# Editing a nanobody against UPF0235 protein MmiHf6_16400

The target is UPF0235 protein MmiHf6_16400, from Methanosarcinales.

Target sequence: MPFEDALREKDGAVFIDLEVTPGSKVIQVPSGYNEWRKRIEIKITQAAQKGKANEQIIDEMSALFGISSSRISIENGMTSSKKTVKIEGINVSEIQKILEAKL

Starting nanobody, numbered sequentially along its chain: EVQLLESGGGEVQPGGSLRLSCAASGFTIDEYYISWYRQAPGKQREWVSYIRSSSNINYAESVKGRFTISRDNAKNTLYLQMSSLRAEDTAVYYCAKLGGGGIIPLDNTAGAVWGQGTLVTVKP

The predicted pose of the binder on its target:
Amino acid sequence: MPFEDALREKDGAVFIDLEVTPGSKVIQVPSGYNEWRKRIEIKITQAAQKGKANEQIIDEMSALFGISSSRISIENGMTSSKKTVKIEGINVSEIQKILEAKL
Amino acid sequence: EVQLLESGGGEVQPGGSLRLSCAASGFTIDEYYISWYRQAPGKQREWVSYIRSSSNINYAESVKGRFTISRDNAKNTLYLQMSSLRAEDTAVYYCAKLGGGGIIPLDNTAGAVWGQGTLVTVKP
Repeated sequence: MPFEDALREKDGAVFIDLEVTPGSKVIQVPSGYNEWRKRIEIKITQAAQKGKANEQIIDEMSALFGISSSRISIENGMTSSKKTVKIEGINVSEIQKILEAKL
Repeated sequence: EVQLLESGGGEVQPGGSLRLSCAASGFTIDEYYISWYRQAPGKQREWVSYIRSSSNINYAESVKGRFTISRDNAKNTLYLQMSSLRAEDTAVYYCAKLGGGGIIPLDNTAGAVWGQGTLVTVKP
């Protein structure tokens, strides 16, 4: 349950705190949990430039949780490896179940 | 049954162009990372390009600016437009449906489904 500290539910949306490794040679979502920073780790292949990493993050969150990408946004950290995503149309317990199977 | 069938290979002069196709059946290509790989004689298979969506495309450094990956979802077909071809582009080209399971290594993907390949030869 340590990874649950990266999750918040508010107003029908779930917020997920991420630590992003861009420019990787592997796509791994999730790739781990940083207990000290309380962030779910992910590895992606797009560079951190021109919004490419952010678009890939949205695609990967959409695929992971089965939620339309139109319901997913980057709420904080647009230019930082420490990002927060907002996801609508899923509750925190469903997200926890999916993440628990992967972490 | 998941199948991938490459076509469009052939002989071409340096500086020339070719368009490769990969017809997919048994799955919907817009739901997966779909990639091109190539294998030159005596070398390991190397990653060339992938497409996941119009905003999530990537290329190996050796082909950036010369190759363009695309897909036609209605035809369930992947394409590789190759231009400014060089001798080092000579290889058997493969398309691959990359596996699921949370880890997708680009350079050597266990669990991928492969086509049979199409030969591209760049001759002087």

All structures and binding effects here are predicted by computer rather than measured in a lab.

## The CDR1 and CDR2 tyrosines

Problem: Binder Tyr33, in CDR1, rests against target Ile27 and Glu60 and hydrogen-bonds to Gln56 and Glu60. What does Tyr33His do?

Solution: It is predicted to diminish binding sharply, leaving no reliable pose. Histidine is probably too short to reach the hydroxyl's partners. The starting design remains the baseline.

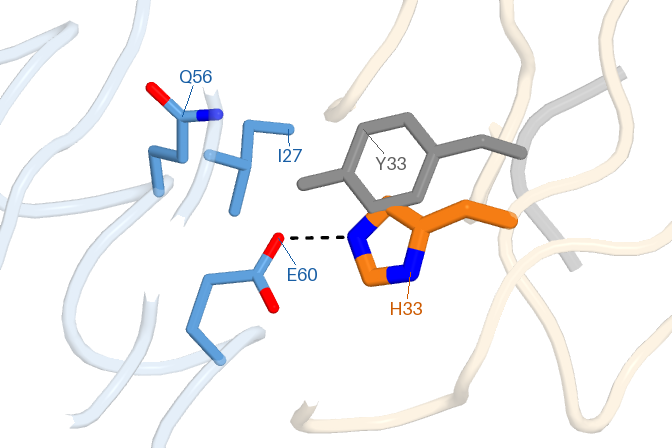
Tyr33His beside target Ile27, Gln56 and Glu60, with the old side chain gray, the new one orange and target residues blue. Dashes in these pictures mark polar contacts in a single prediction; the text goes by what most predictions agree on, which may be fewer bonds.

Problem: Binder Tyr50, in CDR2, hydrogen-bonds to target Thr45 and Gln46. Binder Leu106, in CDR3, touches target Thr45 and pairs backbones with Lys25. How does Tyr50Phe+Leu106Ile fare?

Solution: This candidate is predicted to diminish binding greatly and cannot be placed confidently. The missing hydroxyl or isoleucine's branching near the backbone could be responsible.

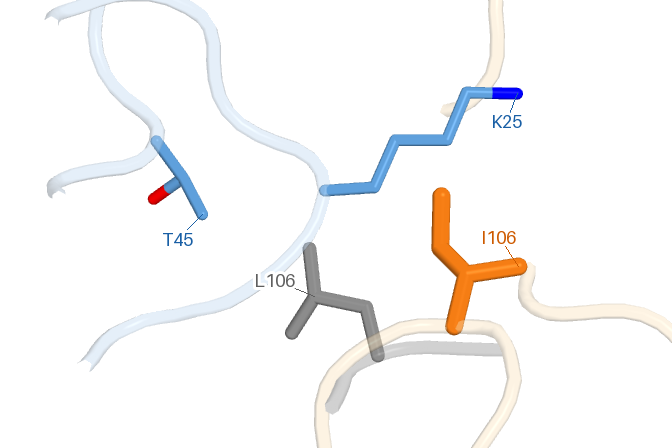
Leu106Ile, overlaid on the baseline pose, with target Lys25 and Thr45.

## CDR3 along the target strand

Problem: Binder Ile103, in CDR3, leans on Gln28 in a target strand. What follows from Ile103Asn?

Solution: The edit is predicted to boost binding and joins the baseline. Asn103 only grazes target Val26, Ile27 and Gln28, but binder Gly102 gains backbone hydrogen bonds to target Gln28 and Glu60, and binder Ile104 now packs against target Ile27. Asparagine allows more backbone shapes than isoleucine, which may let its neighbors settle.

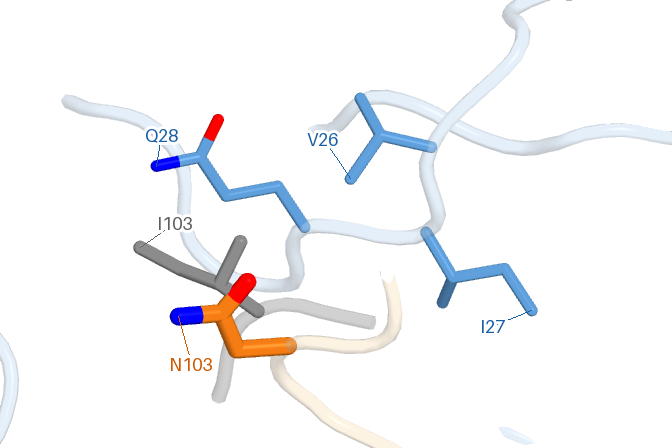
Ile103Asn with target Val26, Ile27 and Gln28.

Problem: In CDR3, binder Gly101 brushes target Glu60, while binder Asn103 skims the target strand. What about Gly101Leu+Asn103Thr?

Solution: Together they are predicted to diminish binding severely, with no dependable pose. Leucine's bulk or threonine's branching may restrict the loop.

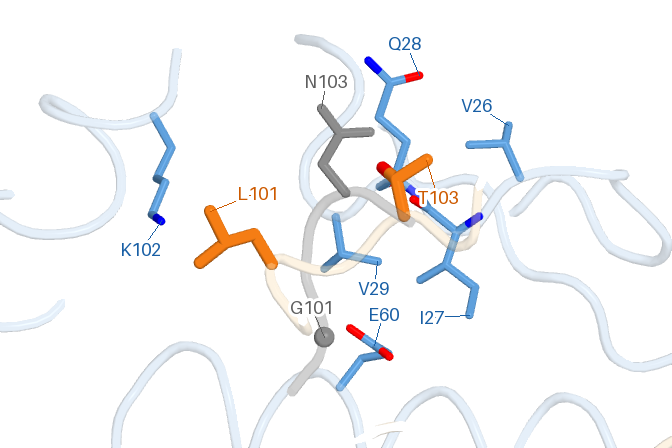
Gly101Leu+Asn103Thr, overlaid on the baseline pose, with target Val26, Ile27, Gln28, Val29, Glu60 and Lys102.

## Around target Gln46 and Gln56

Problem: Binder Tyr50 bonds to target Thr45 and Gln46, and binder Leu106 meets target Lys25 and Thr45. What does Tyr50Leu+Leu106Trp do?

Solution: The pair is predicted to diminish binding steeply, and its placement is uncertain. Leucine cannot supply tyrosine's hydrogen bonds, and tryptophan may crowd the target loops.

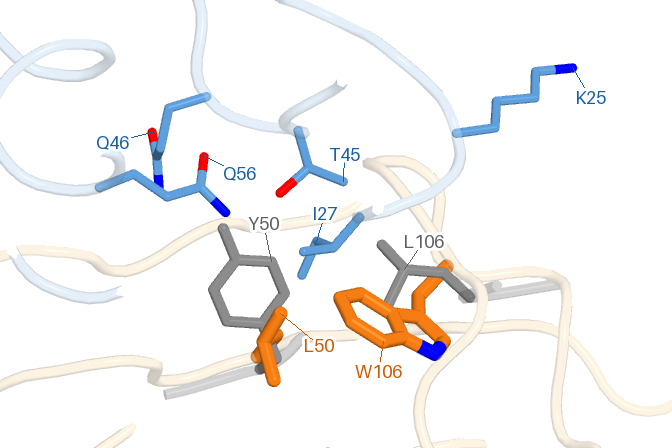
Tyr50Leu+Leu106Trp, overlaid on the baseline pose, with target Lys25, Ile27, Thr45, Gln46 and Gln56.

Problem: Binder Gly102 bonds through its backbone to target Gln28, Val29 and Glu60, while binder Tyr50 holds target Thr45 and Gln46. How does Tyr50Trp+Gly102Lys compare?

Solution: It is predicted to diminish binding greatly. No trustworthy pose emerges, perhaps because one or both larger side chains lack room.

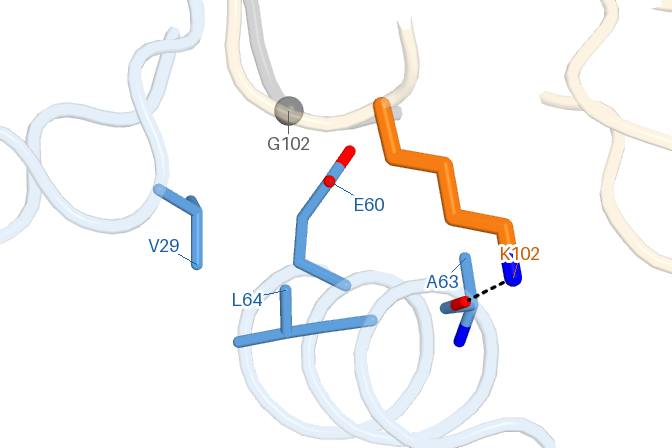
Gly102Lys with target Val29, Glu60, Ala63 and Leu64.

Problem: Binder Tyr33 bridges target Ile27 on the strand and Gln56 and Glu60 on a helix. What happens with Tyr33Trp?

Solution: Tryptophan is predicted to diminish binding markedly, leaving the pose unresolved. Its broader ring, which has no hydroxyl, probably fits this junction poorly.

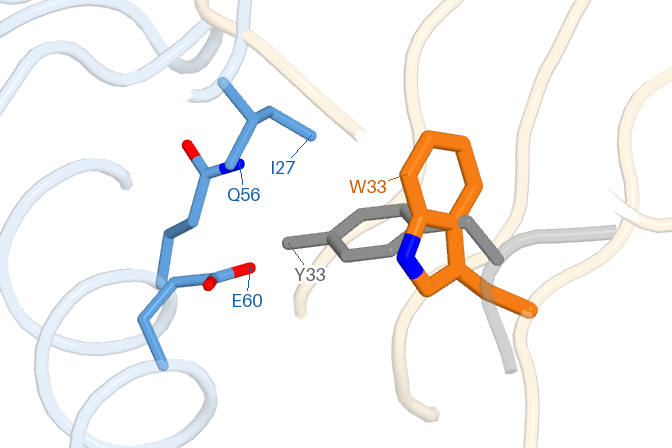
Tyr33Trp, overlaid on the baseline pose, with target Ile27, Gln56 and Glu60.

Problem: Binder Asn56, in CDR2, hydrogen-bonds to target Gln46 and Asp59 and lies against target Gln56. What is the effect of Asn56Asp?

Solution: The swap is predicted to diminish binding sharply, without a credible pose. Aspartate replaces a hydrogen-bond donor with a negative charge, which target Asp59 likely repels.

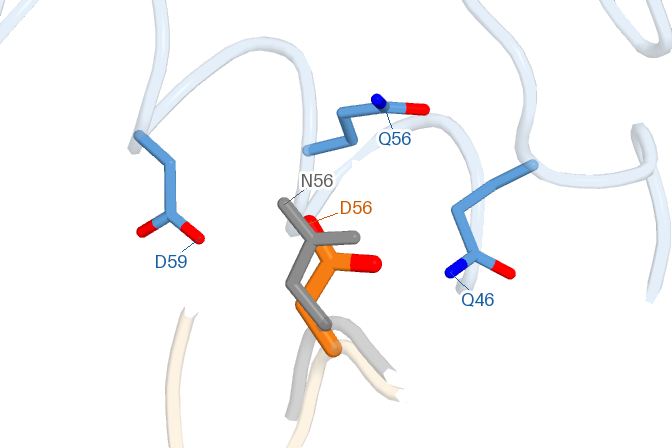
Asn56Asp, overlaid on the baseline pose, with target Gln46, Gln56 and Asp59.

Problem: Binder Asn56 links target Gln46 and Asp59, while binder Ile104 packs and pairs backbones with target Ile27. Where does Asn56Ser+Ile104Met lead?

Solution: This candidate is predicted to diminish binding heavily, and its contacts are uncertain. Serine may fall short of asparagine's partners, or flexible methionine may support the strand pairing less well.

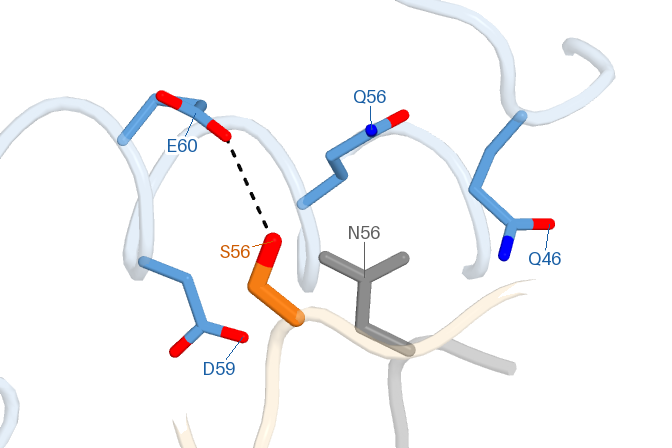
Asn56Ser with target Gln46, Gln56, Asp59 and Glu60.

## Beside target Val26 and Glu55

Problem: Binder Pro105, in CDR3, sits against target Val26. What does Pro105Glu change?

Solution: Glutamate is predicted to boost binding strongly and enters the baseline. It keeps the Val26 contact, binder Asn58 gains packing against target Gln46, and binder Gly102 loses its bond to target Gln28. These contacts do not readily explain the gain, though a freer backbone or attraction to nearby target Lys25 might.

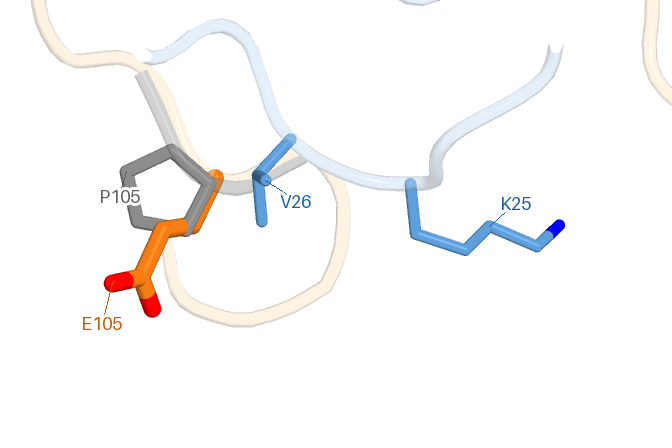
Pro105Glu with target Lys25 and Val26.

Problem: Binder Tyr50 now bonds to target Thr45, Gln46 and Gln56, and binder Ser55, also in CDR2, touches target Glu55. What comes of Tyr50Asp+Ser55Arg?

Solution: The combination is predicted to diminish binding severely and has no convincing pose. Losing tyrosine's ring and reach is a plausible cause, though arginine may contribute.

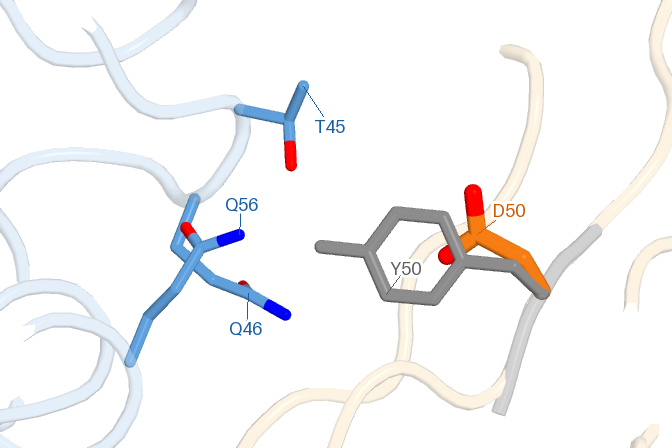
Tyr50Asp, overlaid on the baseline pose, with target Thr45, Gln46 and Gln56.

Problem: Binder Ser55 contacts target Glu55, while binder Asn58, in CDR2, bonds to target Thr45's backbone and touches Gln46. How does Ser55Lys+Asn58Gln fare?

Solution: These edits are predicted to boost binding, and both join the baseline. Lys55 still touches target Glu55. Gln58 keeps the backbone bond and trades the Gln46 contact for packing and another hydrogen bond with target Thr45. Binder Arg52 also meets target Asp59. Lysine's complementary charge, glutamine's reach or both may help.

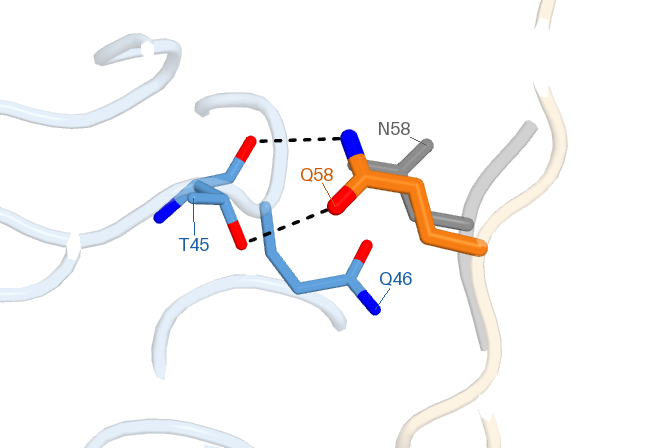
Asn58Gln with target Thr45 and Gln46.

## Around target Glu60

Problem: Binder Gly101 makes only faint contact with target Glu60. What does Gly101Lys do?

Solution: Lysine here is predicted to diminish binding greatly. It grazes target Lys102, a like charge. Binder Asn103 gains a backbone bond with target Ile27, but binder Gly102 loses its bond to target Glu60, suggesting an unfavorable loop shift.

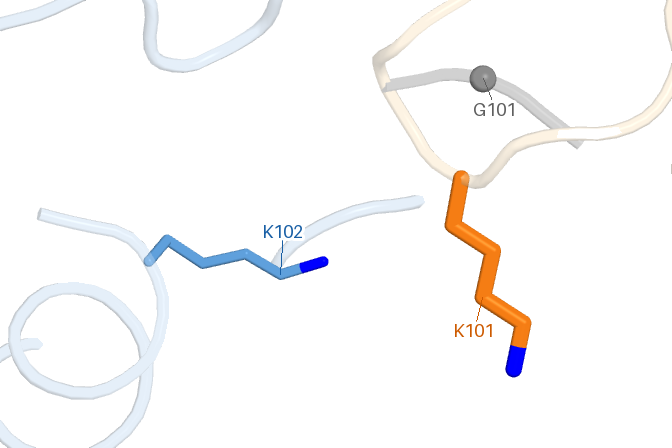
Gly101Lys with target Lys102, the old binder overlaid on the new pose.

Problem: Binder Tyr33 packs against target Ile27 and Glu60 and bonds to Gln56 and Glu60. What about Tyr33Phe?

Solution: Removing just the hydroxyl is predicted to diminish binding sharply. The pose becomes unreliable, suggesting that ring packing needs those hydrogen bonds alongside it.

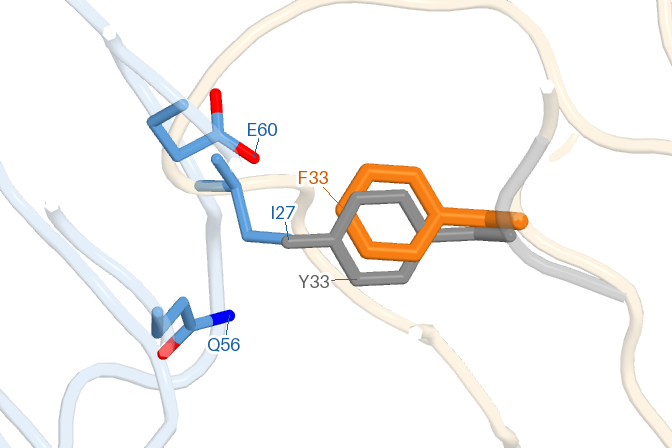
Tyr33Phe, overlaid on the baseline pose, with target Ile27, Gln56 and Glu60.

Problem: Binder Gln58 holds target Thr45, and binder Gly102's backbone bonds to target Val29 and Glu60. What follows from Gln58Asn+Gly102Ser?

Solution: The candidate is predicted to diminish binding steeply. Asn58 keeps only the backbone bond at target Thr45 and again touches Gln46. Ser102 retains glycine's bonds and adds one to target Gln28. Reduced Thr45 contact or loop strain could matter, but the contacts leave so large a drop unexplained.

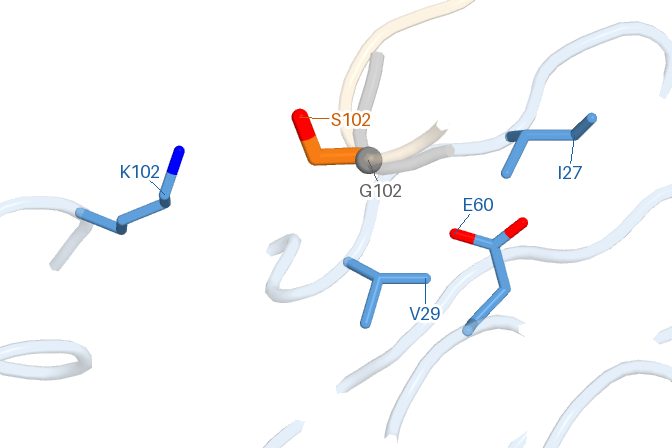
Gly102Ser with target Ile27, Val29, Glu60 and Lys102.

Problem: Binder Asn56 bonds to target Gln46 and Asp59, and binder Gly101 just reaches target Glu60. How does Asn56Ser+Gly101Tyr compare?

Solution: It is predicted to diminish binding heavily, with no clear placement. Either the lost amide or a bulky ring in the loop could explain this.

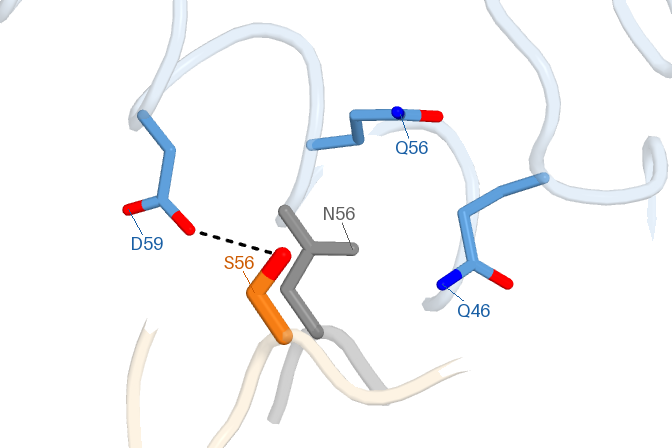
Asn56Ser with target Gln46, Gln56 and Asp59.

## The whole interface

The best candidate carries Ser55Lys+Asn58Gln+Ile103Asn+Pro105Glu. Together these edits are predicted to boost binding greatly over the start, with a confidently modelled interface.

Final sequence: EVQLLESGGGEVQPGGSLRLSCAASGFTIDEYYISWYRQAPGKQREWVSYIRSSKNIQYAESVKGRFTISRDNAKNTLYLQMSSLRAEDTAVYYCAKLGGGGNIELDNTAGAVWGQGTLVTVKP

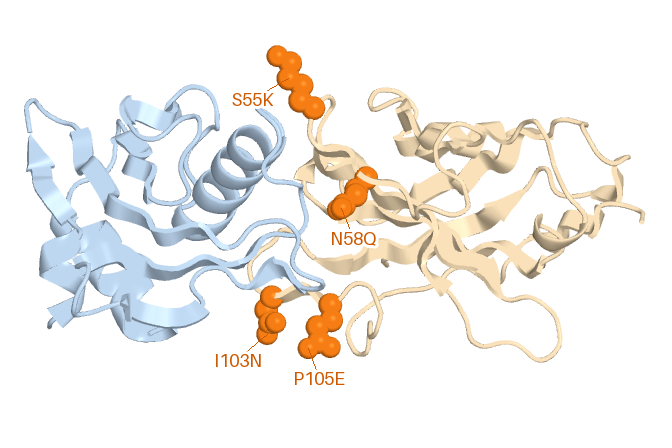
The final complex, with the target pale blue, the binder pale orange and side chains that differ from the start as orange spheres.

The predictions favor a binder that meets the target's Thr45, Gln46, Gln56, Asp59 and Glu60 with well-placed hydrogen bonds. That means tyrosine at binder position 33, a neutral asparagine at 56 and probably tyrosine at 50, although that position only changes in paired edits. Nearby, they favor positive Lys55 together with the longer amide of Gln58.

Along the target strand, they favor backbone pairing through binder Gly102 and Ile104, with flexible glycine at 101, asparagine over isoleucine at 103 and glutamate over proline at 105. Binder Ile104 and Leu106 supply nonpolar packing, though neither is edited alone.

The predictions argue against other rings at binder position 33, even phenylalanine, a negative charge at 56 and bulk at 101. Replacing binder Tyr50 or Gly102 also looks risky.